Client: My target is a CID domain-containing protein from Bilateria, possibly just one domain of it: MDVVKSFNDELSGIYEAKPPISRAKMSSLTKKAIKGIKFYKHIVQSVEKFVQKCRPEYKVPGLYVIDSVVRQSRHQFGAEKDVFMPRLCKNIITTFQHIYKCPEETSRRR

My starting nanobody, numbered sequentially, is: DVQLVESGGGLVQPGGSLRLSCAASESIFNLGFLAWYRQGPGEQRELVAVIMPGGSTAYADSVKGRFTISRDNAKNMVYLLMSNLRPEDTAVYYCNRLGYRPWGQGTQVTVSS

Backbone model:
């Protein structure tokens, strides 16, 4: 459970800066998620809760966290042993149904 | 701005197949997350498929197992292969970058006997 707490603390740290998530923070989140694979249900739960409840400007950043974790998990463990992709992608459609108004994308035009 | 132009819609019988195309005005390699939406008569626009930069895909439950989103970076194209079509799939289909406001004209898919 210490690894889950460490991941949750790092995930909450996303709010300390404006999007996009720094490369260093993204790498740290991804490494912690993979290190915590024994507790994948808790890691998935934390990511899903973050993406569902975060402010609009963090929803696209949250999607990039999902992409990073899934990509690394599939690389390290292969598609058959990857526990993250089936779970993290499950609710992506519902969560992002209206993301086309994300402030990050609007601010990017500036 | 990037323009995304949908095509490939038409009239098809139930059980049939159709491939929608989405042409981008610039390289899709840098466009991030690409998606297909649809809007049926009197309904809100709904997200049906997403393809992530890393190549992973996600689908709405209503189309899972029947629809396949893909991308061809060399041709700047996004595709939606629709199989085993049903009357409830009748809609205008839109291609867009996830999180973008401007919508194209869409392409009409009508599934009817």
């Amino acid at each position: 459970m210490d690894v889950v707490k460490s991941f949750n603390d790092e995930l909450s740290g996303i709010y300390e800066a404006k999007p996009p998530i720094s490369r260093a923070k993204m790498s740290s989140l991804t490494k912690k998620a993979i290190k915590g694979i024994k507790f994948y249900k808790h890691i998935v739960q934390s990511v899903e809760k973050f993406v569902q409840k975060c402010r609009p400007e963090y929803k696209v950043p949250g999607l990039y966290v999902i992409d990073s974790v899934v990509r690394q998990s599939r690389h390290q463990f292969g598609a058959e042993k990857d526990v993250f992709m089936p779970r993290l992608c499950k609710n992506i459609i519902t969560t992002f149904q209206h993301i086309y108004k994300c402030p990050e994308e609007t601010s990017r035009r500036r | 701005d990037v323009q995304l132009v949908e095509s490939g819609g038409g009239l098809v019988q139930p059980g049939g197949s159709l491939r929608l195309s989405c042409a981008a005005s610039e390289s899709i390699f840098n466009l991030g997350f690409l998606a297909w939406y649809r809007q049926g008569p009197g309904e809100q626009r709904e997200l049906v498929a997403v393809i992530m930069p890393g190549g992973s895909t996600a689908y709405a439950d209503s189309v899972k197992g029947r629809f396949t989103i893909s991308r061809d970076n060399a041709k700047n194209m996004v595709y939606l292969l629709m199989s085993n079509l049903r009357p409830e799939d009748t809609a205008v289909y839109y291609c867009n970058r996830l999180g973008y406001r401007p919508w194209g004209q869409g392409t009409q898919v009508t599934v009817s006997s």

Consultant: All structures and effects here come from computation, with none measured by experiment.

Client: In the binder's CDR2, G54 makes a backbone hydrogen bond to target D67. How would you characterise the effect of G54K?

Consultant: Predicted binding suffers badly, and no reliable binding position emerges. A long, positive lysine may sit poorly near target R71, though that is only an inference.

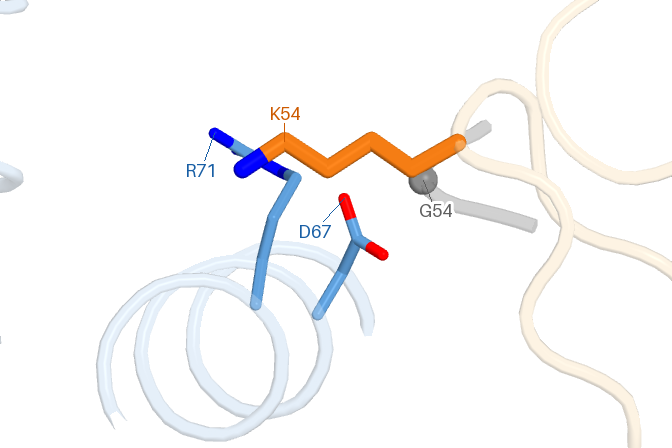
G54K overlaid on the starting pose near target D67 and R71, with the old side chain gray, the new one orange and target residues blue. Only one of the repeated predictions is pictured each time, with dashes for its possible hydrogen bonds; only those that persist from model to model count as bonds in the text.

Client: G99, in the binder's CDR3, only grazes target I99, Y100 and K101. Is G99D deleterious?

Consultant: No, it is predicted to be advantageous, and this design becomes the current lead. The binder shifts, and D99 makes a backbone hydrogen bond to target Y100, while binder R101 loses its contact with that tyrosine. Replacing flexible glycine may steady the loop.

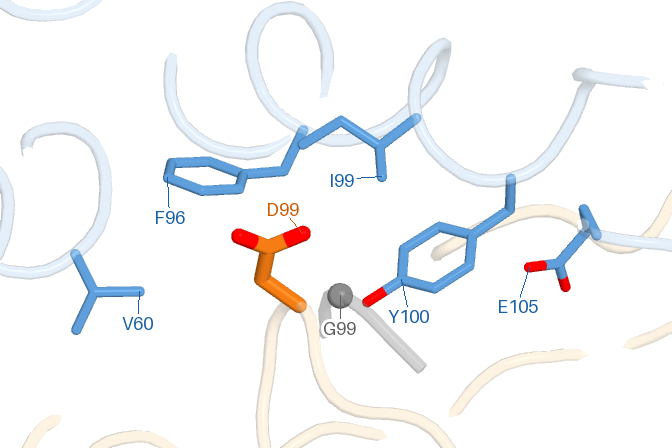
G99D with target V60, F96, I99 and Y100.

Client: Binder M52 rests on target D67, C89 and I92, P53 and G54 meet target D67, and D99 bonds to target Y100. Is M52L, P53L, G54Y and D99G together an improvement or a regression?

Consultant: A large predicted regression. The binder moves, L53 and Y54 find no stable contact, and L52 and G99 merely brush the target. Binder R101 gains a salt bridge to target E104, which apparently cannot offset those losses.

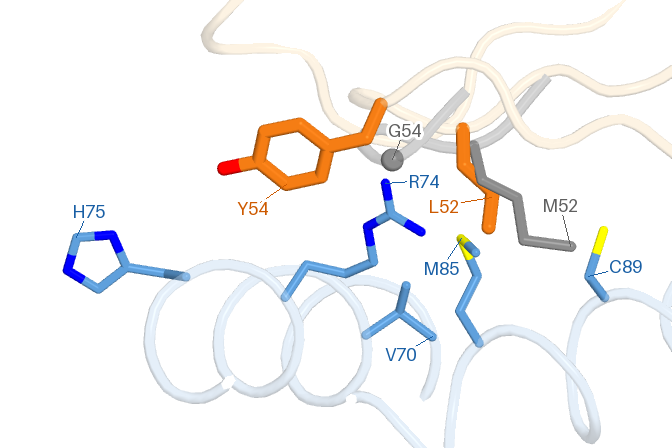
M52L and G54Y with target V70, R74, M85 and C89.

Client: Suppose G54E alone replaces the binder glycine bonded to target D67. What happens?

Consultant: Binding is predicted to weaken. In a shifted pose, E54 lies against target R71, but the backbone bond is gone and binder M52 leaves target D67. That nearby aspartate may make another negative charge unwelcome.

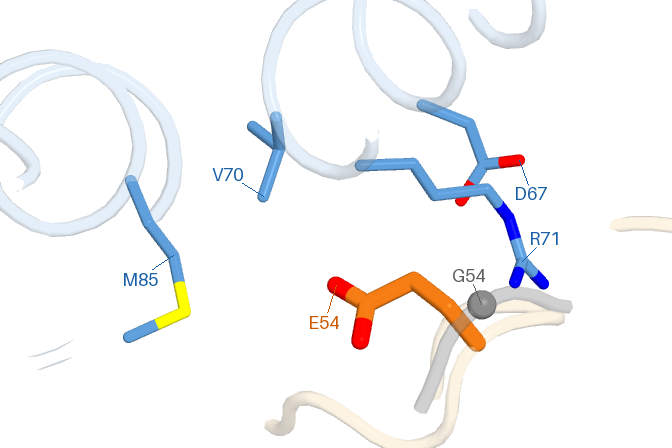
G54E with target D67, V70 and R71.

Client: Can I order G54I, at that same D67-bonded glycine, without worrying about losing binding?

Consultant: No, predicted binding drops. I54 reaches target R74 and M85, but the backbone bond disappears, binder F33 leaves target Y64, and M52 leaves target D67. The branched side chain seems to cost more than it adds.

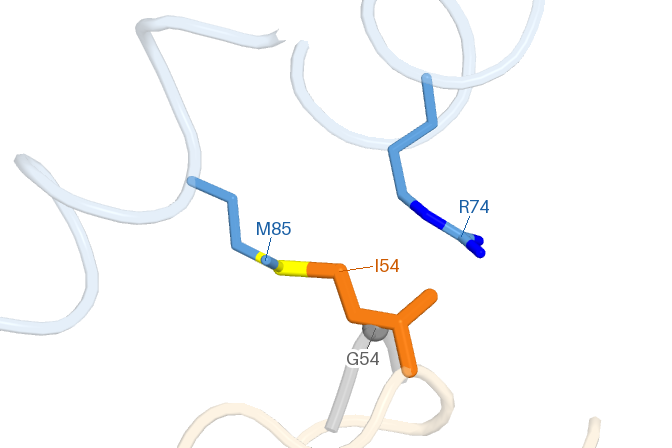
G54I with target R74 and M85.

Client: Binder P53 touches target D67, S56 touches M85, Y59 grazes I93, and L98, in CDR3, sits on L63 and F96. What is the effect of P53S, S56G, Y59N and L98K?

Consultant: Modelled binding suffers greatly. S53 hydrogen-bonds to target D67, but the binder moves and its F33 and M52 lose that residue. K98 trades target L63 and F96 for V60. A charge probably suits this greasy patch poorly, although any of the changes could contribute.

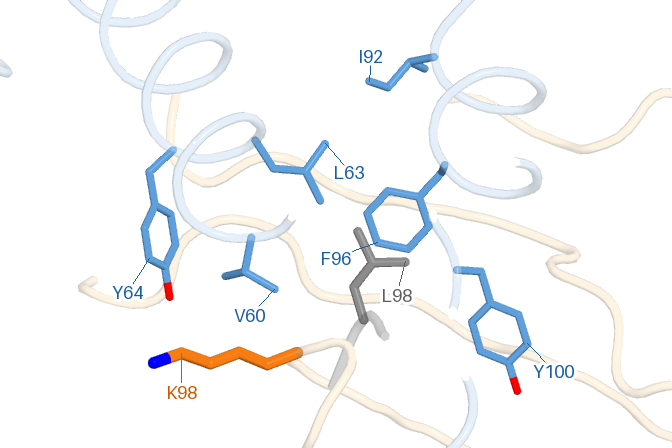
L98K with target V60, L63 and F96.

Client: Are P53L, S56K, A58S and P102E deleterious together? The original binder residues contact, in order, target D67, M85, the C89 and I93 pair, and R109.

Consultant: Yes, severely so in the prediction, which yields no trustworthy complex. More polar side chains facing target M85 and I93 might be responsible, but there are no contacts to check that against.

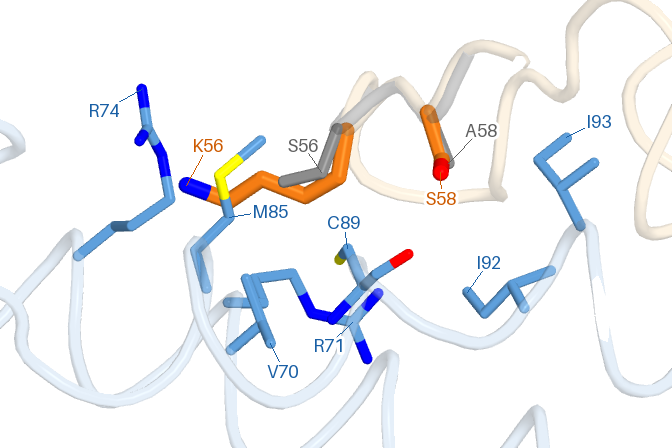
A58S and S56K overlaid on the lead's pose near target M85, C89 and I93.

Client: Binder G54 bonds to target D67, S56 meets M85, L98 meets L63 and F96, and P102 meets R109. Do G54A, S56A, L98Y and P102V improve on the current lead?

Consultant: They are a predicted regression. A54 keeps the backbone bond, and Y98 spreads over target V60, L63, F96 and I99. However, V102 has no lasting contact, and the shifted binder loses L47's backbone bond to target Q97 and M52's contact with C89. The bulkier tyrosine may displace its neighbours, but it is not tested alone.

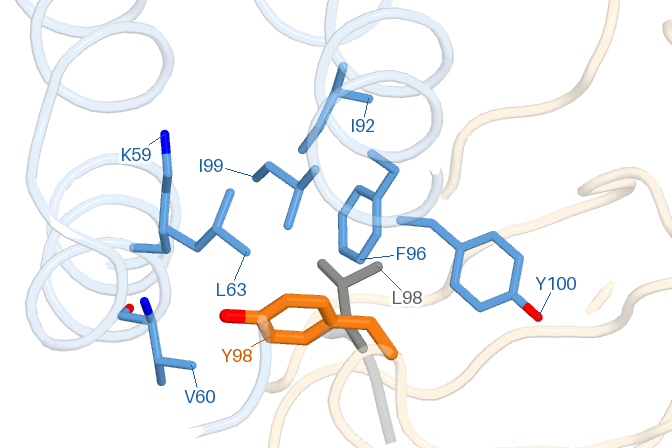
L98Y with target V60, L63, F96 and I99.

Client: Suppose I introduce R101W, where the binder's CDR3 arginine leans on target R109?

Consultant: Probably little change in predicted binding, so the current lead stays. W101 makes no consistent contact, suggesting that the arginine contributes little in this pose.

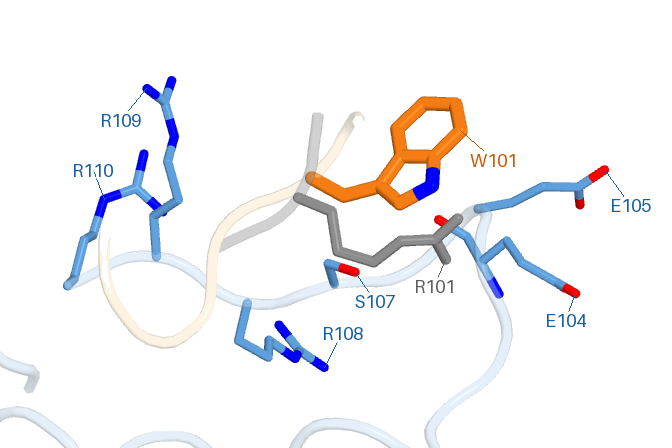
R101W with target E104, R108 and R109.

Client: Binder F33, in CDR1, covers target L63, Y64 and D67. S56 touches target M85, T57 skims M85 and C89, and Y59 skims I93. Can I safely order F33Y, S56D, T57S and Y59R together?

Consultant: No, binding is expected to drop. D56 forms a salt bridge with target R74, but Y33 loses target Y64 and binder L98 loses F96. The lost hydrophobic packing may outweigh an exposed ion pair.

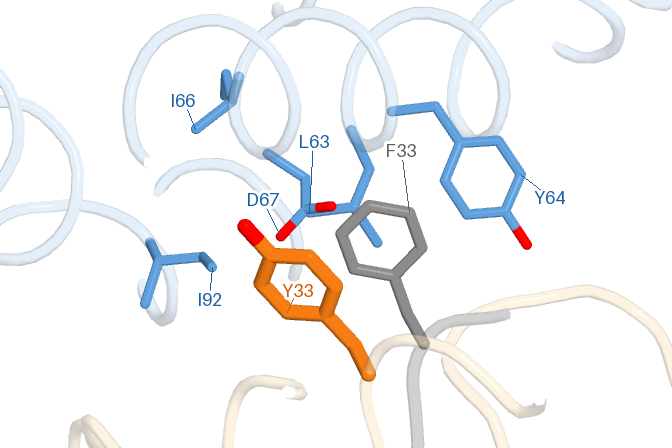
F33Y with target L63, Y64 and D67.

Client: What about the effect of F33R alone, replacing that ring on target L63, Y64 and D67?

Consultant: Predicted binding suffers heavily, with no dependable pose. Arginine could in principle pair with target D67, but it is probably a poor substitute for a nonpolar ring beside L63.

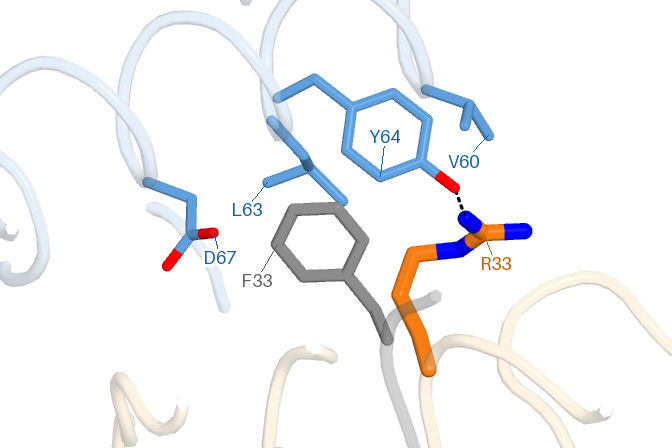
F33R with target L63, Y64 and D67.

Client: The binder's F29 and N30, in CDR1, make no stable contact, while G54 bonds to target D67 and S56 touches M85. Are F29S, N30G, G54Y and S56N deleterious?

Consultant: No, they are predicted to be strongly advantageous, and all four join G99D in the current lead. The binder settles differently, with Y54 against target V70 and R74, and N56 against M85 and C89. Binder F33 swaps target Y64 for I92, and framework R45 reaches target Y100. S29 and G30 still have no stable contact. The tyrosine offers a broad face to valine and the arginine's long side chain, but it found no partner in the design with M52L and P53L, so its surroundings probably matter.

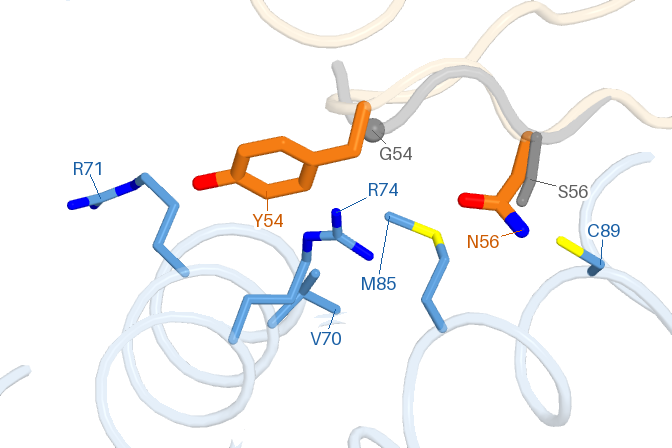
G54Y and S56N with target V70, R74, M85 and C89.

Client: Binder V50 now grazes target I93, T57 grazes C89, D99 contacts V60 and hydrogen-bonds to Y64, and P102 touches E104. Is V50F, T57M, D99W and P102K together an improvement or a regression?

Consultant: A steep regression in the prediction. F50 reaches target L63, I92 and I93, but W99 loses the Y64 bond and K102 has no steady partner. As the binder shifts, its F33 leaves target D67 and I92. The added bulk may crowd an already fitted surface.

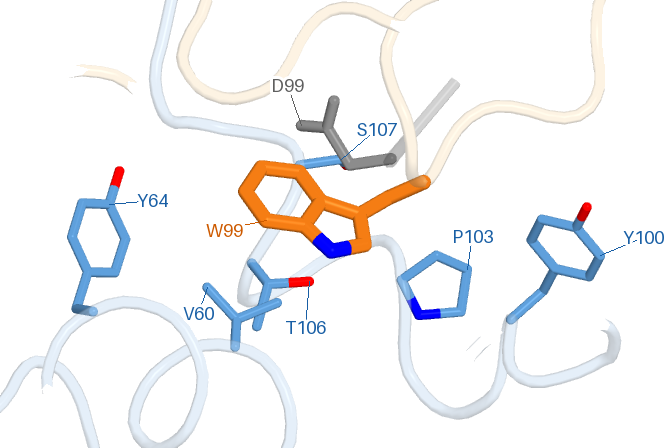
D99W with target V60, Y64 and Y100.

Client: Suppose binder F33, now on target L63, D67 and I92, undergoes F33I?

Consultant: Modelled binding weakens sharply. I33 scarcely reaches target L63 and I92, and binder D99 and P102 lose target V60 and E104. Being hydrophobic seems insufficient here without the ring's reach and flat shape.

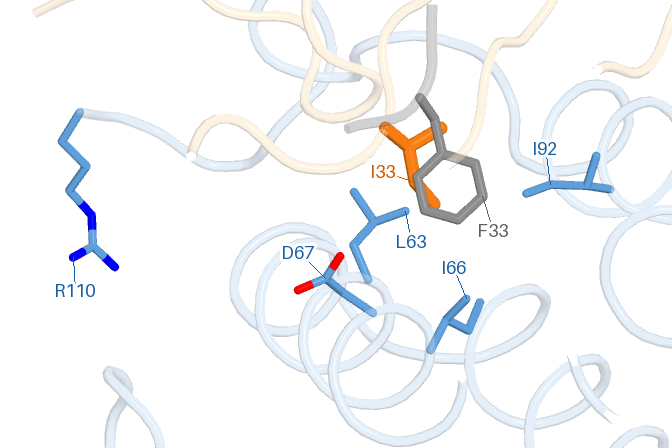
F33I with target L63, D67 and I92.

Client: The binder's own Y100, in CDR3, only brushes target S107. Can I order Y100F without losing binding?

Consultant: No, predicted binding falls a long way. F100 touches target V60, but binder R101 loses its hydrogen bond to the target's I99 backbone and its packing against target Y100 and E104. The hydroxyl may help organise the loop, since its direct contacts do not explain so large an effect.

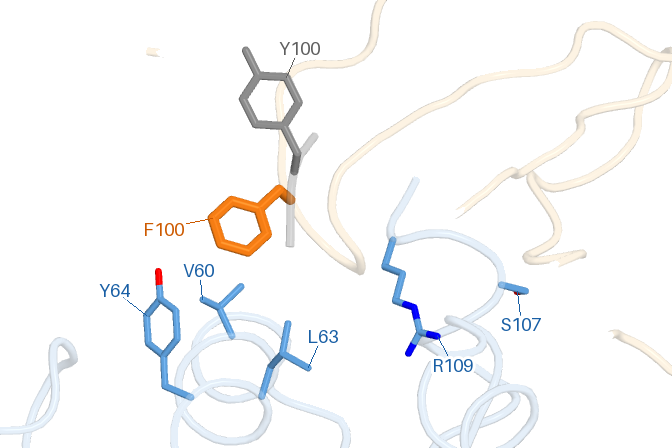
Binder Y100F with target V60, Y64 and S107.

Client: Binder Y54 lies on target V70 and R74. How would you characterise Y54S?

Consultant: Binding suffers greatly in the model. S54 hydrogen-bonds to target D67 and touches R71, but the binder shifts, its F33 leaving target I92, M52 leaving M85 and N56 leaving C89. This single change suggests that the tyrosine holds the current lead's arrangement in place.

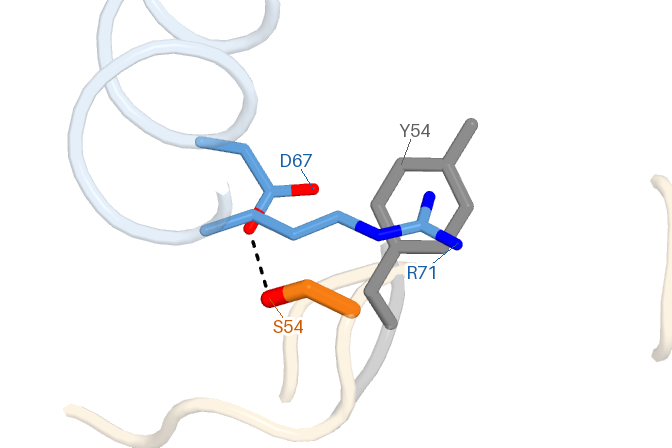
Y54S with target D67 and R71.

Client: Binder F33 meets target L63, D67 and I92, Y59 grazes I93, and L98 meets L63 and I99. Binder R101 bonds to the backbone of target I99 and Y100, and also touches C102 and E104. Are F33D, Y59F, L98V and R101I deleterious?

Consultant: Yes, the predicted loss is large, and no credible pose remains. D33 would put a negative charge beside target D67, and isoleucine cannot make arginine's side-chain hydrogen bonds. Either could matter, but their effects cannot be separated.

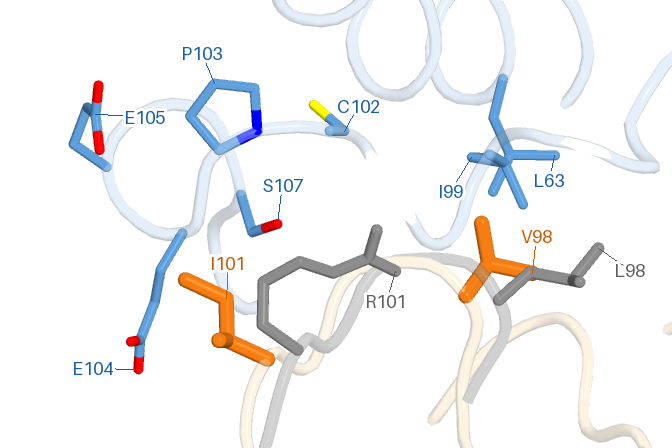
R101I and L98V overlaid on the lead's pose near target L63, I99 and E104.

Client: Binder N56 rests on target M85 and C89, A58 skims C89, I92 and I93, Y59 skims I93, and D99 touches V60 and bonds to Y64. How do N56L, A58D, Y59F and D99E compare with the current lead?

Consultant: They are a major predicted regression, with no convincing complex. D58 would face a hydrophobic patch, and the longer E99 might miss target Y64, though both explanations are conjecture.

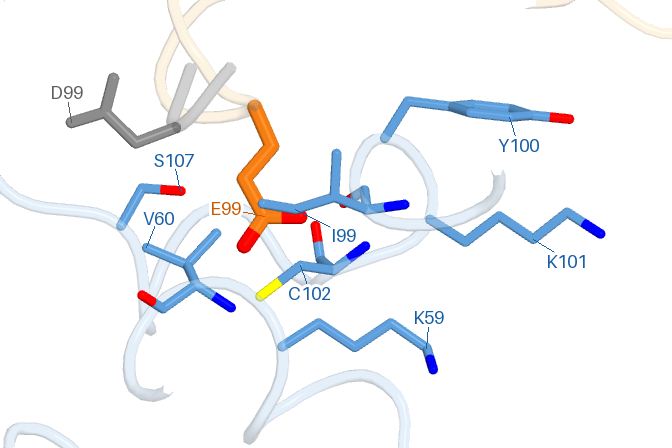
D99E overlaid on the lead's pose near target V60, I99 and Y100.

Client: Which design is best overall?

Consultant: The one carrying F29S, N30G, G54Y, S56N and G99D, with a confidently modelled interface and far better predicted binding than the start: DVQLVESGGGLVQPGGSLRLSCAASESISGLGFLAWYRQGPGEQRELVAVIMPYGNTAYADSVKGRFTISRDNAKNMVYLLMSNLRPEDTAVYYCNRLDYRPWGQGTQVTVSS

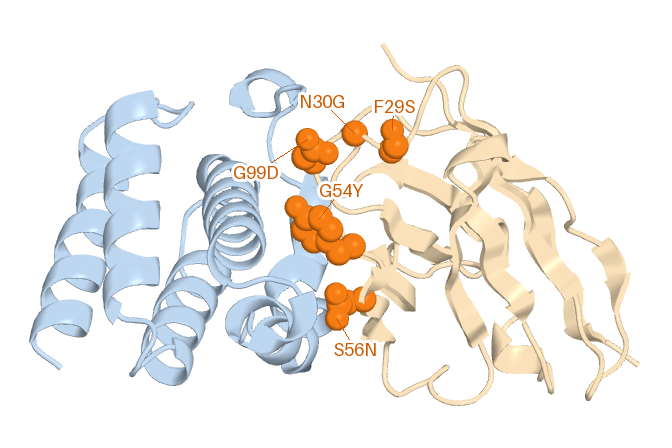
The final complex, with the target pale blue, the binder pale orange and the changed side chains as orange spheres.

Client: What does this target want from a binder?

Consultant: The predictions favor nonpolar coverage of its helices, with hydrogen bonds alongside. The clearest preferences are phenylalanine at binder position 33, against target L63, D67 and I92, and tyrosine at 54, against V70 and R74 when its neighbours allow. In CDR3 they favor aspartate at 99, bonding to target Y64, and tyrosine at 100, apparently helping binder R101 reach the target backbone.

Support for the rest is less direct. Binder M52 and N56 cover target M85 and C89, and L98 covers target L63 and I99. In the framework, L47 lies on target I93, F96 and Q97, while Y37, R45 and W103 surround target Y100.

The predictions argue against shrinking or charging binder position 33, replacing either of the tyrosines at 54 and 100, and probably placing charges against the hydrophobic patches. A new salt bridge or hydrogen bond seldom appears to repay disturbed packing.